User: How does a small protein grip a surface where positive charges sit among hydrophobic and polar side chains? The target is bacterial large ribosomal subunit protein bL17, and the starting design is a helical minibinder of 63 residues.

Target: MKHRQKIRKFGRRRNQRQALLKNLAAHLILKERITTTEEKAKEIRPFVEKLITKGKSAMTSREQSASGQDGSPPKADASPERASKGNGLAAVRYLTKYLPVKARQKLISQISPRYQKRNGGYARIIKLGPRRTDGAKMAIIELVE

Starting binder: DPSPLDRWYSLANAVLAGKVENLEEAIEELRELAEEAIREGLADDDDKDDMELVLTFVDEKLQ

A model of the two together, with the target as the first chain:
Amino acid sequence: MKHRQKIRKFGRRRNQRQALLKNLAAHLILKERITTTEEKAKEIRPFVEKLITKGKSAMTSREQSASGQDGSPPKADASPERASKGNGLAAVRYLTKYLPVKARQKLISQISPRYQKRNGGYARIIKLGPRRTDGAKMAIIELVE
Amino acid sequence: DPSPLDRWYSLANAVLAGKVENLEEAIEELRELAEEAIREGLADDDDKDDMELVLTFVDEKLQ
């Protein structure tokens, strides 16, 4: 019980840091390139790549609905990522939770289609070296073309 | 009473989410809150990195 009180205070700070991370990832989607520290870029990259993968799932569910009468789902492959039509709706809900409308629309309509034939590696980190003010290692994180 | 660091994160996230009405006033308040949080010893190195990143981002938005 005493431990829970400390966890709540500690959890608020983590929630605020996580919200900042998610907001920065949204801006990477909108601008496709941002400057940050190397450590922050390493945090943002897996999250943005997950968002892009969700965008691809949203597209796949849409295609399945459009061709669901004559196009069998690719169920013969039994891939976990294509498990159900619900994955598309869940992907849209996930993206709505973490991305503002403009970023979500850009991700689904422009960015995720760009990477349909690529599995991962959608963002790269370009090291810029230490910042003069405090020696922090700076980097650019950008979407791969 | 939220600390200057807590207030900084709340405002920074509102700015990044596009939910502030006056960006220039919010940026000035962000600078003040960051300085106060650092002065009070509330900000660790990760917090300072976040502060520099947000200020760099918002400075680019003003151009």

Model: It has to make up for the water it displaces, giving buried polar groups new partners while fitting nonpolar surfaces together. All structures and binding changes here are computed predictions, not measurements.

User: Does L5F/L53F reduce binding to the target?

Model: Yes, it reduces predicted binding, so the start remains the current lead. Leucines in binder helices 1 and 3 become larger, aromatic phenylalanines. Neither design can be placed reliably on the target, so contacts cannot explain the loss.

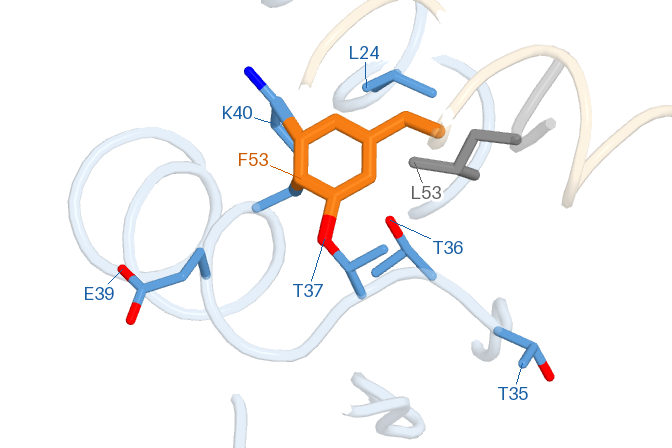
Binder edit L53F, with the old side chain in gray, the new one in orange, and target residues including L24, T36 and K40 in blue. The close-ups each come from a single predicted structure, whose polar contacts are dashed; the discussion ignores those that don't recur across predictions.

User: Does Y9H help or hurt?

Model: It hurts in the prediction and is dropped. Histidine puts a smaller, more polar ring on helix 1, but the binding geometry is still too uncertain to say why that matters.

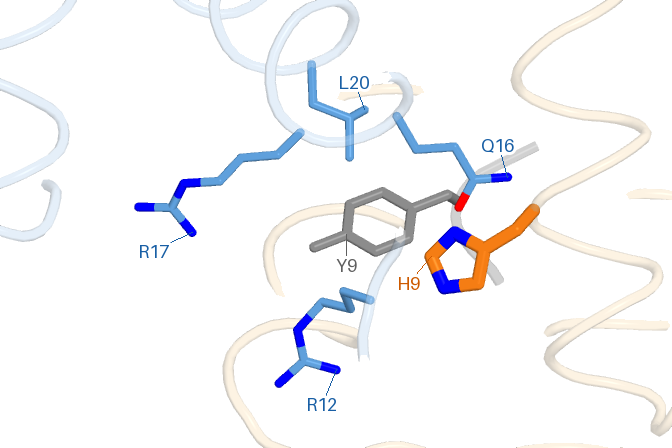
Binder edit Y9H with target R12, Q16, R17 and L20.

User: Where does the L53T candidate land relative to the current lead?

Model: Far above it in predicted binding, and it takes over. The binder now adopts a well-defined pose, with T53 on helix 3 resting against target L24 and K40. Threonine is shorter than leucine and branches nearer the backbone, so it may fit where leucine crowds the surface.

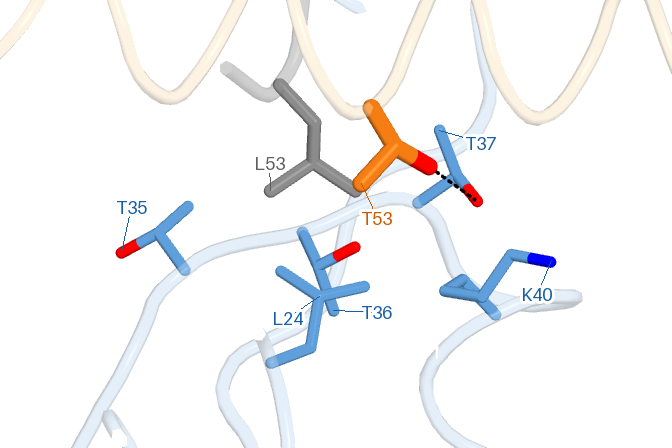
Binder edit L53T with target L24, T36, T37 and K40.

User: Does L16M/E52Y loosen the binder's hold?

Model: No, the modelled hold becomes firmer, and both edits carry forward. On helix 1, flexible M16 keeps leucine's packing against target L20 and N23 and also reaches L24, though a backbone hydrogen bond to target H27 goes.

On helix 3, E52 pairs with target R131 but lies near the like-charged D134. Y52 instead lies against target D134 and A136. Relief of repulsion and broader packing could both contribute, and their effects cannot be separated.

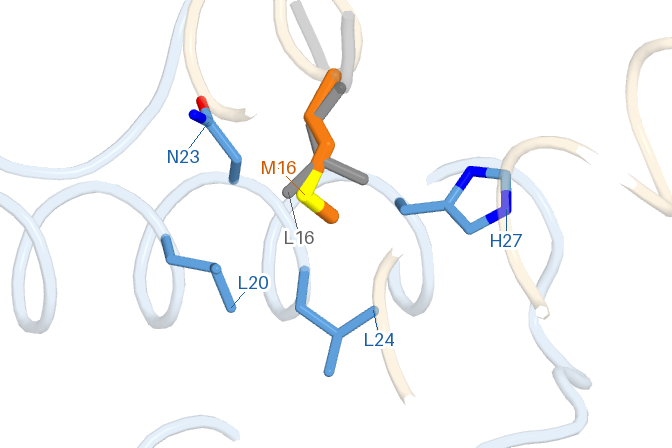
Binder edit L16M with target L20, N23, L24 and H27.

User: Does D49Y reduce binding?

Model: Yes, predicted binding falls sharply, so D49 stays. This helix 3 aspartate touches and hydrogen-bonds to target T37, whereas tyrosine leans on target E39. Binder W8 also loses contact with target L20, suggesting that the bulky ring disturbs the wider fit.

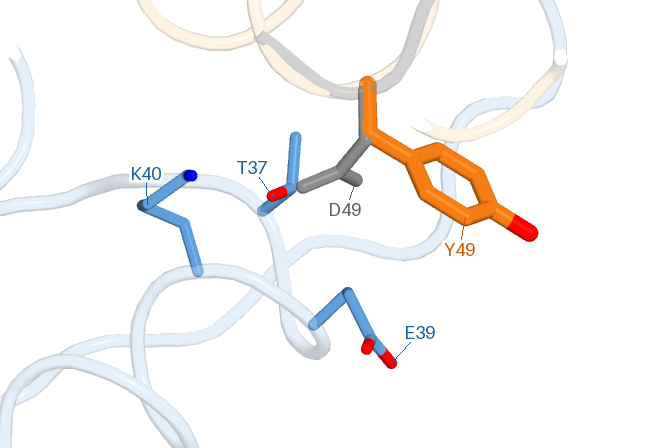
Binder edit D49Y with target T37, E39 and K40.

User: Does Y52I/F57I help or hurt?

Model: Neither, as computed, and the current lead stands. On helix 3, position 52 trades target D134 and A136 for T37 and M138, while I57 meets target H27 as phenylalanine does. Binder T53 gains a hydrogen bond to the backbone of target T37, but binder M16 exchanges target L20 and L24 for H27. The gains and losses may cancel.

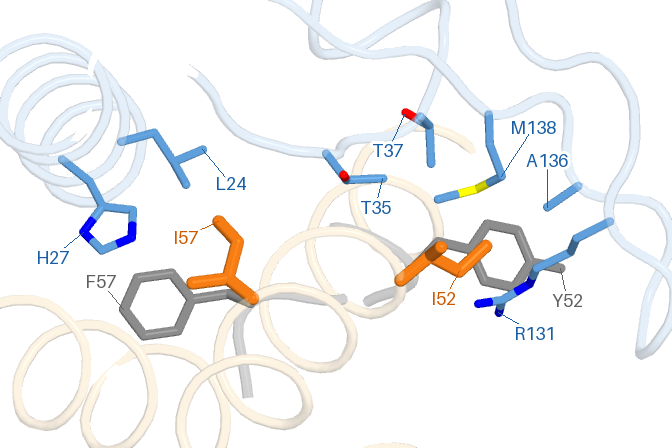
Binder edits Y52I/F57I with target H27, T37, A136 and M138.

User: Where does N13H/A17S/E60H land?

Model: Far below the current lead in the prediction, so it is set aside. N13 on helix 1 hydrogen-bonds to the target backbone at Q16 and L20, nestles against A19 and L20, and bonds to N23. Histidine keeps only a bond to target N23.

Binder S17 gains a hydrogen bond to that same residue, and H60 settles against target T35. Losing the compact amide's network is a plausible cause, though no edit is isolated.

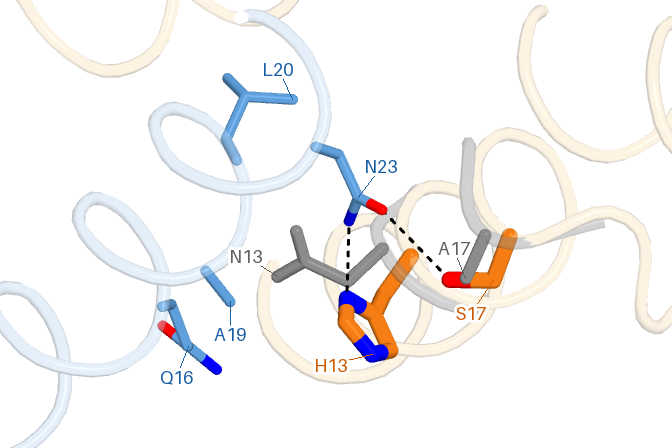
Binder edits N13H/A17S with target Q16, A19, L20 and N23.

User: Does I27R/Y52I/F57I weaken the hold on the target?

Model: No, the hold is predicted to be firmer, and this becomes the current lead. Binder I52 leaves target D134 and A136 for T37, R131 and M138, and I57 stays against target H27. Binder L5 now reaches target R13, and T53 hydrogen-bonds to target T36.

The isoleucine pair alone makes no clear difference, which points to I27R, at least in their company. Yet position 27, on helix 2, has no lasting target contact before or after, so its contacts do not explain the gain.

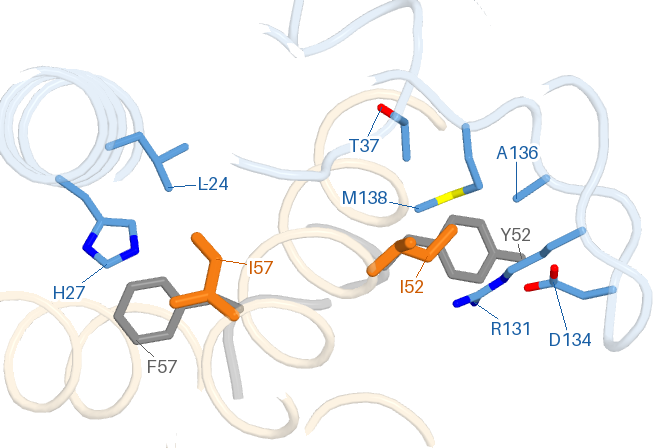
Binder edits Y52I/F57I with target H27, T37, R131 and M138.

User: Does D50V reduce binding to the target?

Model: Yes, the computed loss is large, and D50 is kept. From helix 3, the aspartate lies against target L20 and forms a salt bridge with K40. With valine, the binder takes a different pose, in which position 50 meets target V92 and R93. The charge pair probably helps fix the binder's placement.

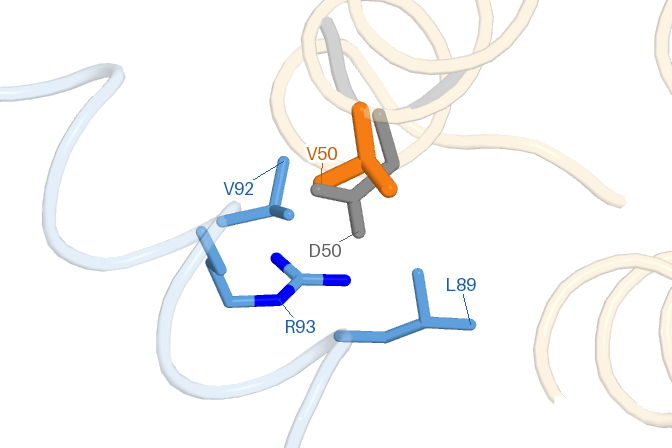
Binder edit D50V with target L89, V92 and R93, the old binder laid onto the new pose.

User: Does D6E/S10A/D46S help or hurt?

Model: Neither, by prediction, so none is adopted. On helix 1, E6 keeps a backbone hydrogen bond to target Q16 but loses the salt bridge to R12, and A10 gives up serine's bond to target Q16. These contacts seem dispensable. On helix 3, S46 replaces a salt bridge to target K40 with a hydrogen bond, and removing the charge near target E43 may compensate.

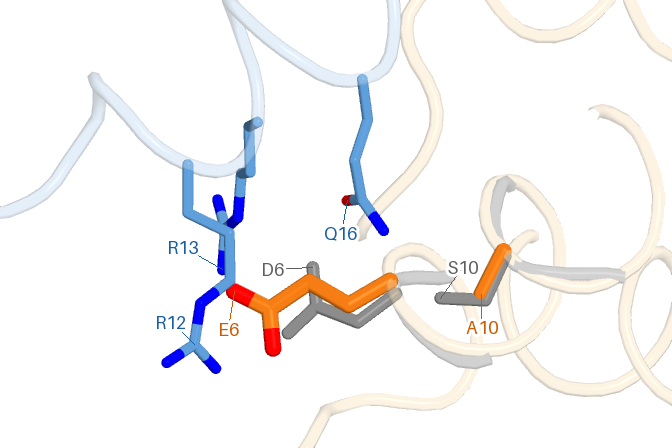
Binder edits D6E/S10A with target R12, R13 and Q16.

User: Where does E60Y land relative to the current lead?

Model: On par in modelled binding, and E60 stays. Glutamate hydrogen-bonds to target T35, while tyrosine finds no consistent partner. That bond near the end of helix 3 apparently adds little.

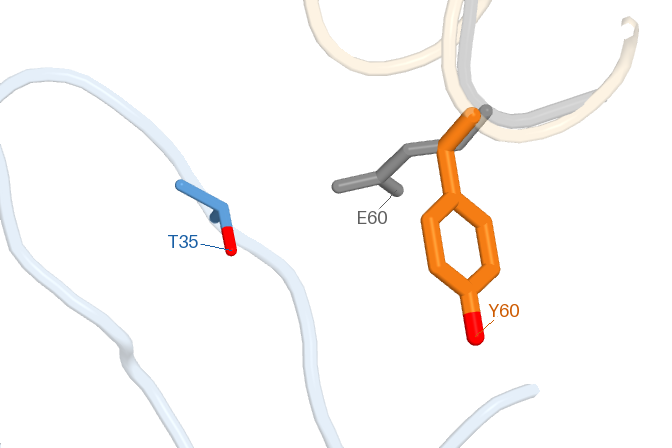
Binder edit E60Y with target T35.

User: Does M16F/D47Q/T53H loosen the hold?

Model: Yes, the expected hold is much weaker, and the candidate is dropped. D47 on helix 3 forms salt bridges with target R13 and R17, whereas neutral glutamine only grazes R13. F16 shifts from target H27 to L20 while keeping N23, and H53 retains the hydrogen bond to target T36 with a bigger side chain.

Binder W8, Y9 and N13 all lose their packing against target L20. Lost charge pairing, added bulk or both could be responsible.

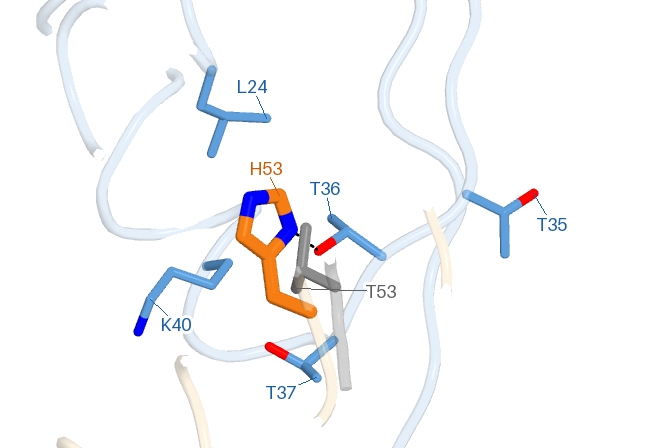
Binder edit T53H with target L24, T36 and K40.

User: Does D46K/D49N/D59E reduce binding?

Model: No, predicted binding holds, and the current lead is unchanged. All three sit on helix 3. K46 loses both aspartate's attraction to target K40 and its repulsion from E43, perhaps an even trade. N49 still rests on target T37, suggesting that size matters more than charge there. Position 59 has no settled target contact either way.

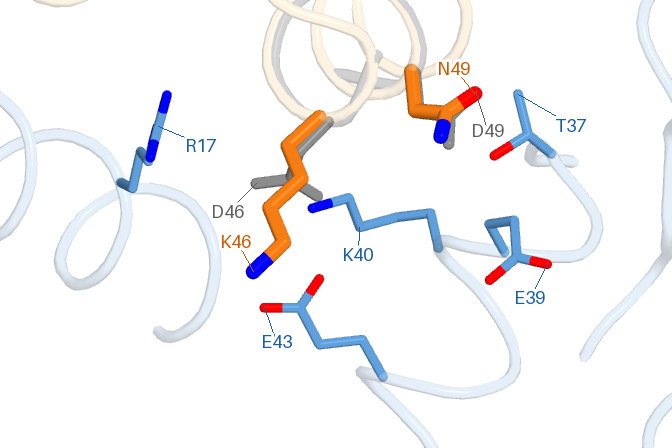
Binder edits D46K/D49N with target T37, K40 and E43.

User: Does T53V help or hurt?

Model: Neither in the model, so T53 remains. Valine has nearly threonine's shape but no hydroxyl. It loses the hydrogen bond to target T36, keeps the packing with L24 and T36, and adds T37 and K40. Other contacts shift too, but a compact shape appears more important here than the hydrogen bond.

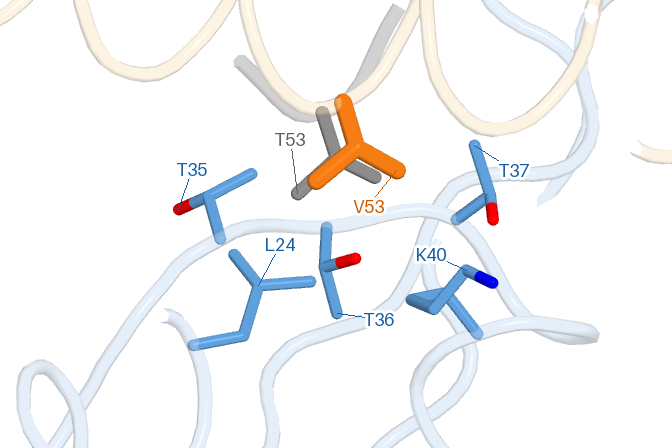
Binder edit T53V with target L24, T36, T37 and K40.

User: Where does the D6L/S10L/D50A candidate land?

Model: Far below the current lead in predicted binding, and it is discarded. Nonpolar side chains replace the partners of target R12, Q16 and K40, and no reliable pose emerges. The D50V result makes losing D50 a likely contributor, though the leucines may also cost something.

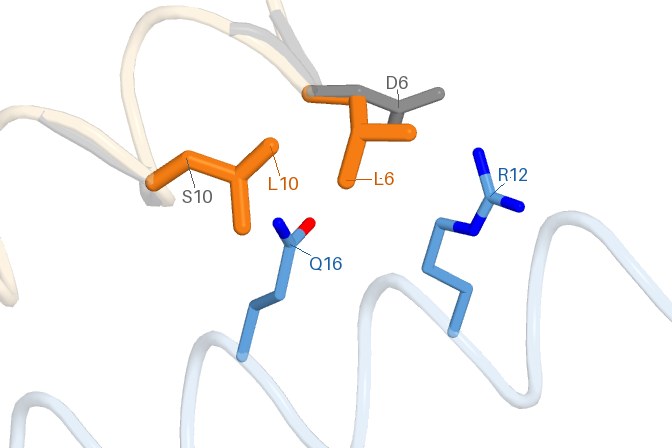
Binder edits D6L/S10L with target R12 and Q16, the candidate laid onto the earlier design's pose.

User: Does D50Q/I52E/K61L reduce how well the binder holds on?

Model: Yes, the computed hold is greatly reduced, so none of these helix 3 edits is kept. Q50 still touches target L20 and K40 but cannot form the salt bridge. E52 exchanges isoleucine's packing for a salt bridge to target R131, again close to the negative D134. L61 makes fuller contact with target H27 than lysine does. The charge changes at 50 and 52 are the likeliest causes, though neither is isolated.

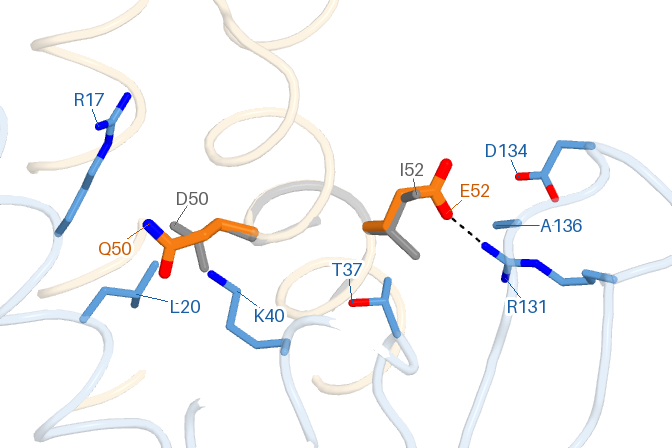
Binder edits D50Q/I52E with target L20, K40, R131 and D134.

User: Which design is best overall, and what does this target want from a binder?

Model: The best carries L16M/I27R/E52I/L53T/F57I relative to the start. Its predicted binding is far better, and its interface is modelled with confidence.

Final binder: DPSPLDRWYSLANAVMAGKVENLEEAREELRELAEEAIREGLADDDDKDDMITVLTIVDEKLQ

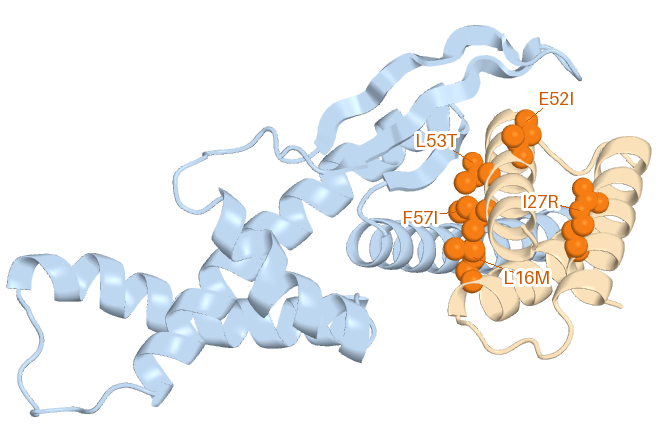
The final complex, with the target in pale blue, the binder in pale orange, and side chains that differ from the start as orange spheres.

The predictions favor an interface carried by binder helices 1 and 3, with acidic side chains facing the target's basic ones. The clearest case is binder D50 against target K40. Binder D47, facing target R13 and R17, may matter too. Around target L20, the modelled binder gathers W8, Y9 and V54, while the small amide of N13 bonds to the target backbone.

They also favor a compact, branched threonine or valine at binder position 53, and a modestly sized aspartate or asparagine at 49. The better candidates have methionine at 16 and uncharged packing residues at 52 and 57, and arginine at 27 appears to help indirectly. Positions 6, 10, 46, 59 and 60 tolerate some change.

The predictions argue against removing the charge at binder position 50 or placing a bulky ring at 49. Less directly, because those edits come in groups, they discourage rings at 13 and 53, neutralizing 47, and putting an acid at 52 beside target D134.